# Side-chain swaps in a nanobody against a TipAS domain protein

The target is a TipAS antibiotic-recognition domain-containing protein.

Target sequence: MSTEERQFTPEEEEYIRGCWDRTITKLVELFDGKTATDDPRALDTLAEHHGWIMEYWPIDFDMYIELGRFYVAFPEPYARFEAFRTGLADYVAEIVEAYARERRPQ

Starting nanobody, numbered sequentially along the chain: QVQLVESGGGSVQAGGSLRLSCAASGRISGIPLMAWFRQAPGKERENVAVIIYLLGSTYYAESVKGRFTISRDNAKNTVYLQMNSLKPEDTAVYYCAAARKFSIKLEEPDLYDYWGQGTQVTVSS

All structures and binding outcomes here are computed predictions, not measurements.

## Candidate 1

Binder Pro32 to Phe in CDR1 is paired with Leu106 to Ile in CDR3. The proline rests on target Trp57, and the leucine on target Phe70 and Phe74. The swaps are predicted to be tolerated without gain, so the starting design remains the current lead. Phe32 additionally reaches target Leu67 while Ile106 loses Phe70, changes that may offset each other.

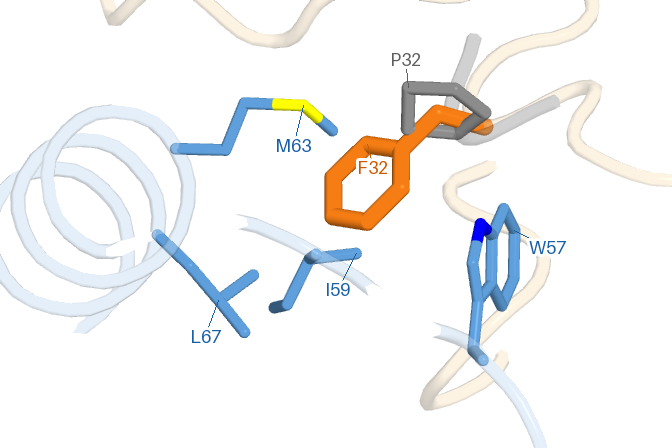
Pro32 to Phe, with the old side chain gray, the new one orange, and target Trp57, Ile59, Met63 and Leu67 blue. Only one of the repeated predictions is pictured each time, with dashes for its possible hydrogen bonds; the text follows the consensus of the predictions, so the two can differ.

## Candidate 2

Binder Pro32 to Lys, beside target Trp57, accompanies Glu107 to Phe at a CDR3 position without stable target contact. The pair is predicted to improve binding and becomes the current lead. Lys32 retains Trp57 and hydrogen-bonds to the backbone of target Pro58, while Phe107 makes no lasting contact. Binder Leu55 also moves from target Leu67 and Tyr71 to Ile16 and Arg17. The new hydrogen bond plausibly helps, but neither swap is tested alone.

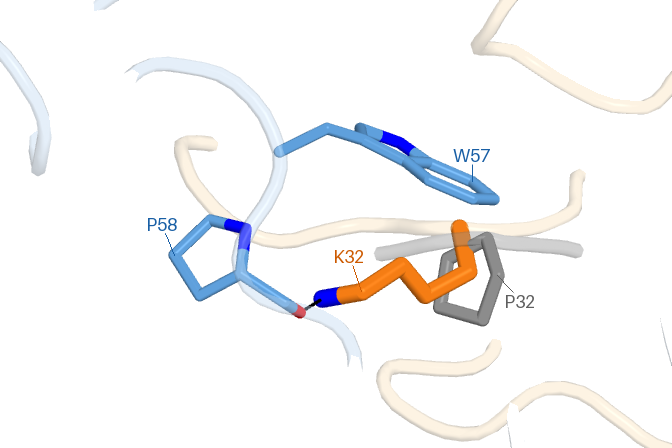
Pro32 to Lys, with target Trp57 and Pro58.

## Candidate 3

In the binder's CDR2, Tyr53 to Arg and Tyr59 to Gly replace rings touching target Gln7 and Phe74, respectively. This candidate scores far below the current lead. The model cannot place it reliably, perhaps because glycine leaves no side chain to meet Phe74.

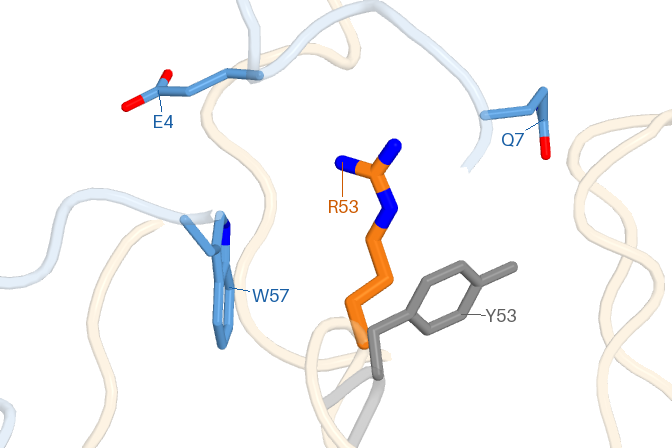
Tyr53 to Arg, with target Glu4, Gln7 and Trp57.

## Candidate 4

The binder's CDR3 receives Phe102 to Val and Ser103 to Pro. Phe102 lies against target Met63, Glu66, Leu67 and Phe70, while Ser103 grazes Glu66. Predicted affinity falls sharply, and no dependable complex emerges. Valine is probably too small to cover this helical surface, and proline may distort the loop.

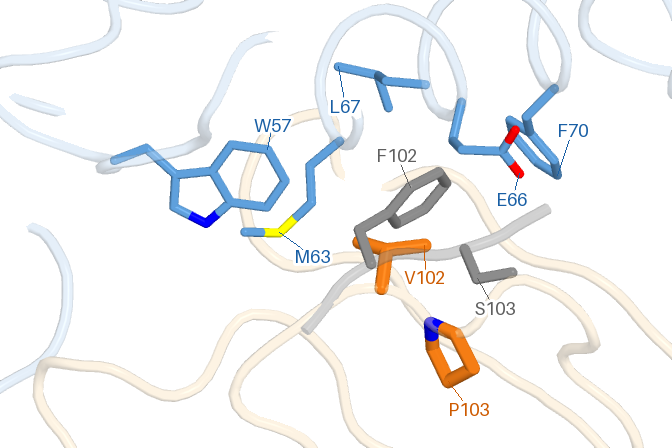
Phe102 to Val and Ser103 to Pro, overlaid on the earlier pose beside target Met63, Glu66, Leu67 and Phe70.

## Candidate 5

Binder Arg27 to Ile and Ser29 to Lys alter CDR1 residues that brush target Glu4 and, for the serine, Arg6 and Gln7. The candidate scores about level with the current lead and is not kept. Ile27 has no stable partner and Lys29 only skims Gln7, suggesting that both positions are peripheral.

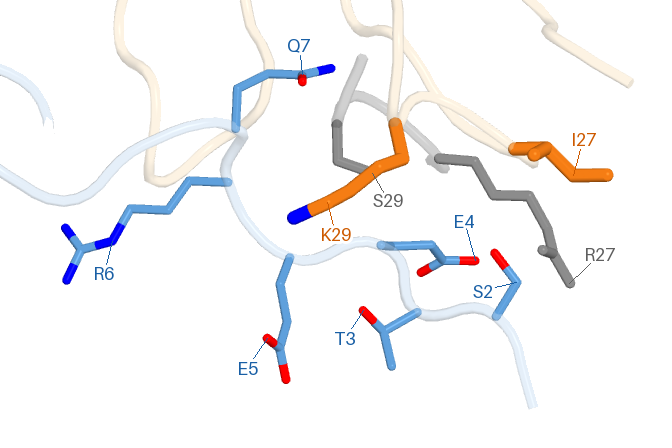
Arg27 to Ile and Ser29 to Lys, with target Ser2 through Gln7.

## Candidate 6

Binder Ile52 to Asn changes a CDR2 residue lying against target Trp57 and Phe70, and Lys101 to Ala shortens a CDR3 residue just reaching target Met63. By the model, this candidate is much less likely to bind. Its placement is uncertain, but a polar amide would plausibly suit those two aromatic rings less well than isoleucine does.

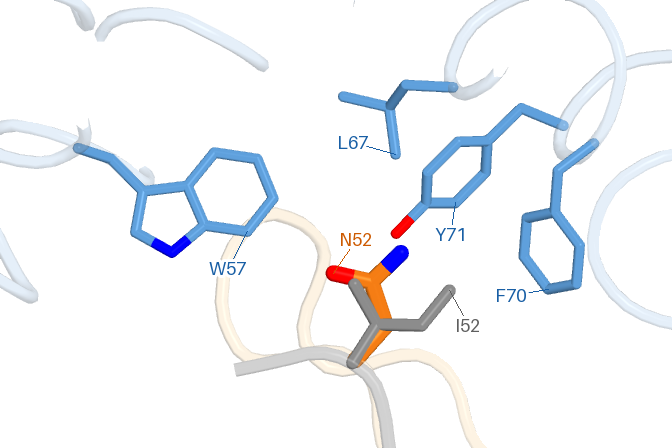
Ile52 to Asn, overlaid on the earlier pose beside target Trp57, Leu67, Phe70 and Tyr71.

## Candidate 7

Leu54 to Phe and Leu55 to Phe enlarge neighbors in the binder's CDR2. Leu54 contacts target Ile16 and Trp57, and Leu55 contacts target Ile16, Arg17 and Trp20. The pair is predicted to be advantageous and is carried forward.

The binder shifts, setting Phe54 among target Phe8, Ile53, Tyr56 and Trp57, and Phe55 against Trp57 and Leu67. Binder Tyr59 gains target Phe70, binder Phe102 gains Trp57, and binder Ser103 hydrogen-bonds to target Glu66, although hydrogen bonds to target Gln7 and Tyr71 disappear. The larger rings probably fill this aromatic, hydrophobic surface better.

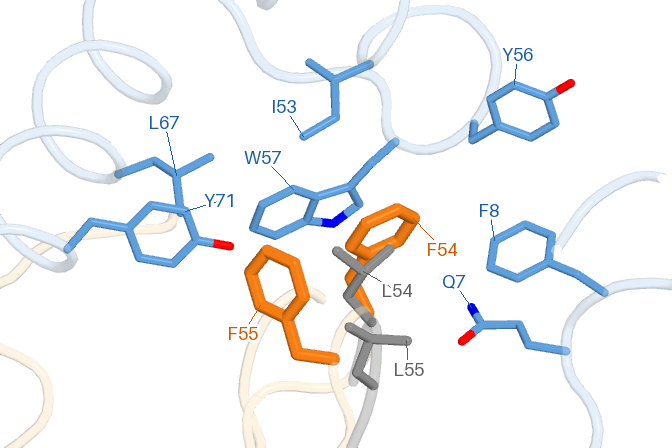
Leu54 to Phe and Leu55 to Phe, with the old binder overlaid on the new pose near target Phe8, Tyr56, Trp57 and Leu67.

## Candidate 8

Binder Phe54 to Leu removes the ring beside target Phe8, Ile53, Tyr56 and Trp57. Ile104 to Pro replaces a CDR3 residue that touches target Arg69 and Phe70 and hydrogen-bonds through its backbone to Glu66. The swaps are predicted to impair binding severely, leaving no reliable arrangement. Proline lacks a backbone amide hydrogen, so a broken Glu66 bond may compound the loss of the ring.

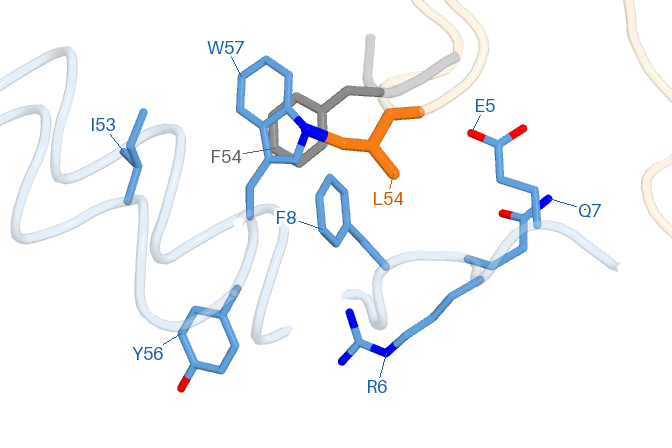
Phe54 to Leu, with target Phe8, Ile53, Tyr56 and Trp57.

## Candidate 9

The binder swaps are Lys32 to Asn and Tyr59 to Arg. The lysine contacts target Trp57, Ile59 and the Pro58 backbone, and the tyrosine meets target Phe70 and Phe74. Predicted affinity drops steeply, and the new contacts cannot be assigned. Asparagine may be too short to reach Pro58, while arginine brings charge to a nonpolar patch.

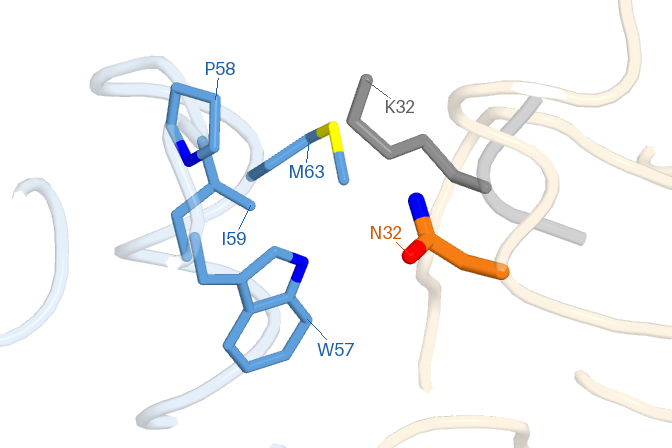
Lys32 to Asn, with target Trp57, Pro58, Ile59 and Met63.

## Candidate 10

Binder Phe102 to Leu is combined with Phe107 to Lys. In the current lead, Phe102 spans target Trp57, Met63, Glu66, Leu67 and Phe70, and Phe107 now touches target Phe74. The combination is predicted to be highly damaging. No trustworthy structure results, though losing aromatic packing at either site could be responsible.

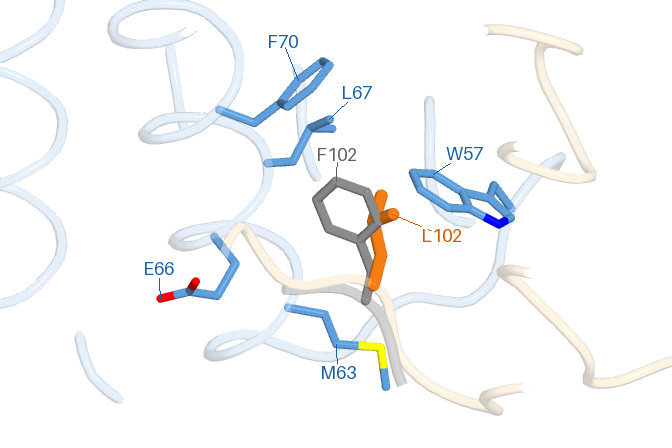
Phe102 to Leu, overlaid on the earlier pose beside target Trp57, Met63, Leu67 and Phe70.

## Candidate 11

Binder Ile52 to Phe adds bulk against target Phe70, while Phe55 to Val trims the side chain on target Trp57 and Leu67. The result scores far below the current lead, with no clear binding geometry. A ring may crowd position 52, and valine may leave a gap at 55.

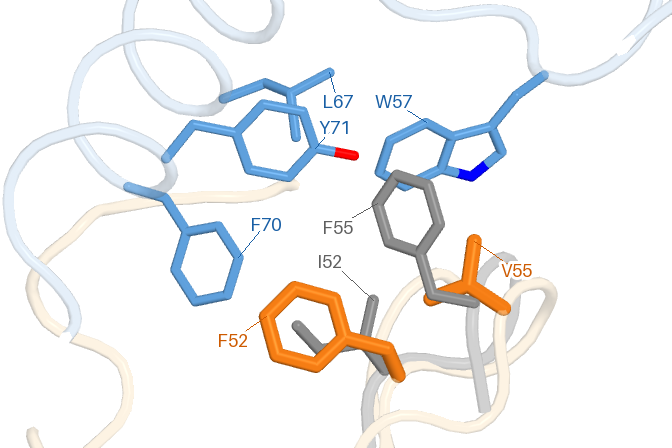
Ile52 to Phe and Phe55 to Val, overlaid on the earlier pose beside target Trp57, Leu67, Phe70 and Tyr71.

## Candidate 12

Binder Phe102 to Tyr adds a hydroxyl to the ring contacting target Trp57 and the helix around Leu67. Leu106 to Ser shortens a residue touching target Phe74. Binding becomes much less likely by the model, which finds no convincing complex. The hydroxyl may be costly to bury, and serine offers little hydrophobic surface.

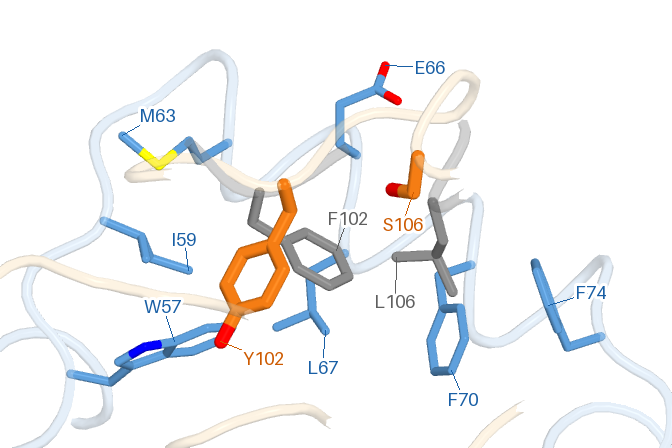
Phe102 to Tyr and Leu106 to Ser, overlaid on the earlier pose beside target Trp57, Leu67, Phe70 and Phe74.

## Candidate 13

Binder Phe102 to Tyr, on the same helical patch, now accompanies Ser103 to Tyr, which replaces a hydrogen-bond partner of target Glu66. Predicted affinity falls heavily, and the binder's position is unresolved. Both Tyr102 candidates fare poorly, casting suspicion on the hydroxyl, although bulk at 103 could also be responsible here.

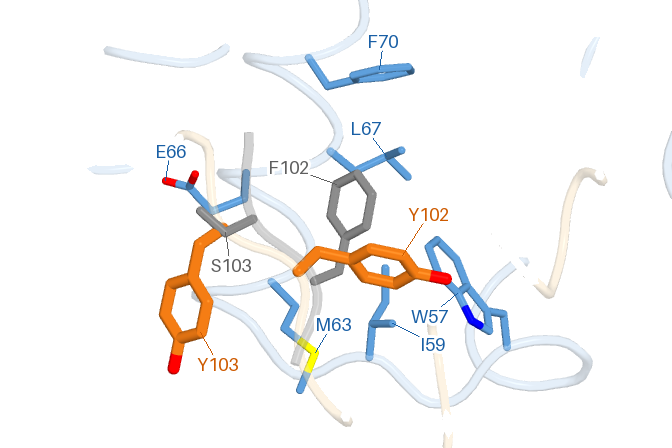
Phe102 to Tyr and Ser103 to Tyr, overlaid on the earlier pose beside target Trp57, Met63, Glu66 and Phe70.

## Candidate 14

Binder Ile28 to Thr changes a CDR1 residue currently without stable target contact, and Tyr53 to Pro changes one that grazes target Gln7. The candidate scores above the current lead and replaces it. Contacts are essentially unchanged and do not explain the gain. Proline might stiffen CDR2 beside Phe54 and Phe55.

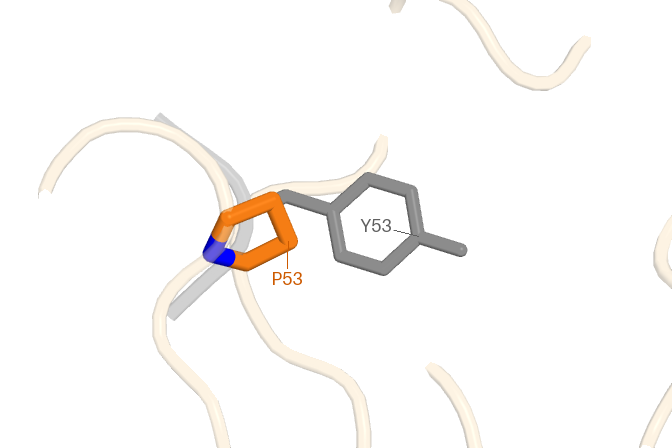
Tyr53 to Pro, with no target residue near enough to draw.

## Candidate 15

In the binder's CDR3, Arg100 to Ser and Asp110 to Gly remove two charges. The arginine lightly touches target Met63, and the aspartate has no steady target partner. The swaps are predicted to be tolerated but bring no benefit, and the current lead stands. Their contacts stay the same, suggesting that these side chains contribute little.

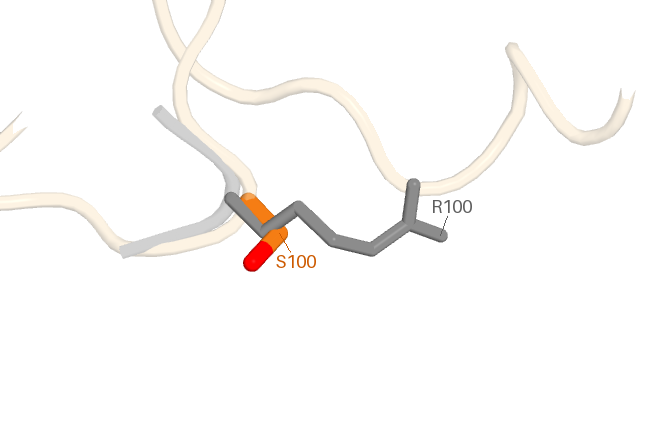
Arg100 to Ser, with no target residue within drawing range.

## Candidate 16

Binder Lys32 to Pro and Phe54 to Leu restore two starting residues. The lysine engages target Trp57, Pro58, Ile59 and Met63, and the ring meets target Phe8, Ile53, Tyr56 and Trp57. The reversal is predicted to be strongly damaging.

The binder shifts, with Pro32 losing Ile59 and the Pro58 hydrogen bond, and Leu54 losing Ile53 and Tyr56. Binder Phe102 leaves Trp57, and binder Ser103 releases target Glu66. New backbone hydrogen bonds to target Arg17 and Trp57 and a salt bridge to target Glu13 apparently do not compensate.

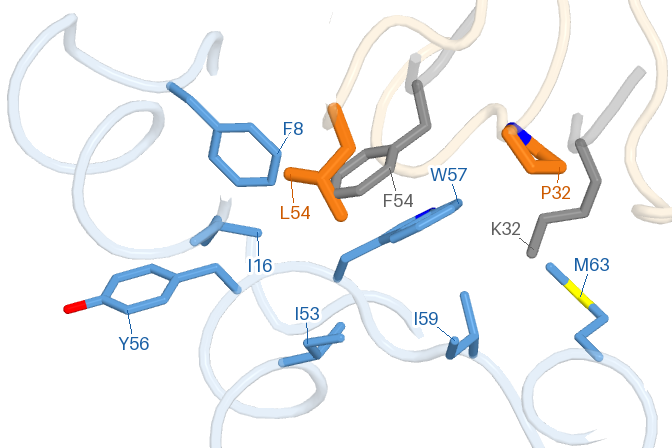
Lys32 to Pro and Phe54 to Leu, with target Phe8, Ile16, Ile53, Tyr56, Trp57 and Ile59.

## Candidate 17

Binder Phe55 to Trp enlarges a ring on target Trp57, Leu67 and Tyr71, while Phe102 to Ala removes the ring spanning target Trp57 and the helix around Leu67. The pair is predicted to impair binding greatly, and no reliable placement is found. Alanine probably leaves a cavity, and tryptophan may be too large.

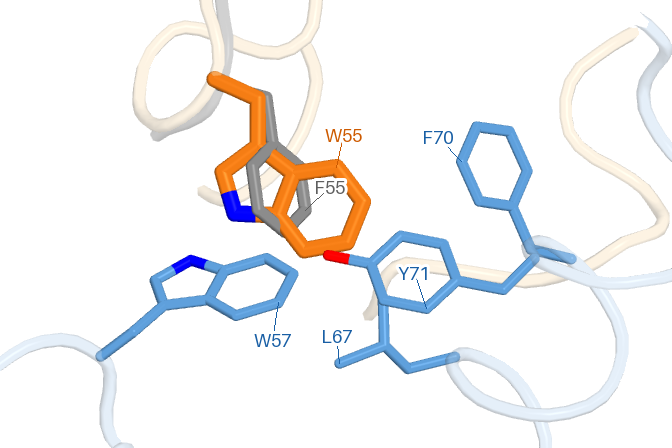
Phe55 to Trp, overlaid on the earlier pose beside target Trp57, Leu67, Phe70 and Tyr71.

## Final design and target preferences

Candidate 14 is the best overall, scoring far above the start with a confidently predicted interface. It carries Ile28 to Thr, Pro32 to Lys, Tyr53 to Pro, Leu54 to Phe, Leu55 to Phe and Glu107 to Phe.

Final sequence: QVQLVESGGGSVQAGGSLRLSCAASGRTSGIKLMAWFRQAPGKERENVAVIIPFFGSTYYAESVKGRFTISRDNAKNTVYLQMNSLKPEDTAVYYCAAARKFSIKLFEPDLYDYWGQGTQVTVSS

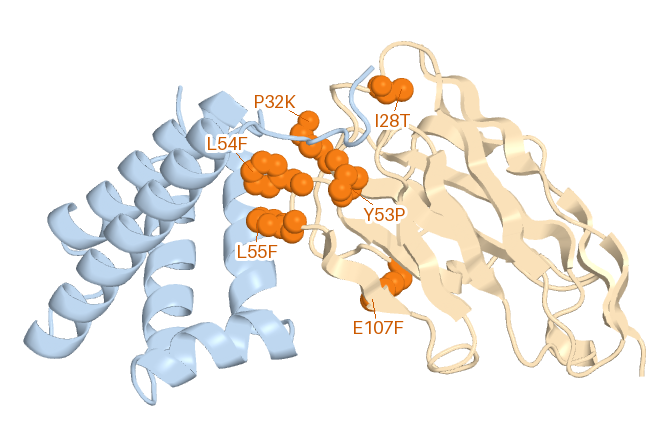
The final complex, with the target pale blue, the binder pale orange and side chains that differ from the start as orange spheres.

The predictions favor hydrophobic coverage of target Trp57, Leu67, Phe70 and Phe74. Binder phenylalanines at 54, 55 and 102 surround Trp57, while binder Ile52, Tyr59, Ile104, Leu106 and Phe107 cover the Phe70 and Phe74 patch. The favored polar contacts run from the long side chain of binder Lys32 to the target Pro58 backbone, and from binder Ser103 and the Ile104 backbone to target Glu66. Binder positions 27, 29, 100 and 110 appear permissive.

Because all swaps come in pairs, preferences at single positions remain inferences. With that limit, the predictions favor keeping Phe102 and an aliphatic residue at 52. They disfavor shrinking the rings at 54 and 55, placing proline at 103 or 104, and putting charged or small polar side chains against target Phe70 and Phe74.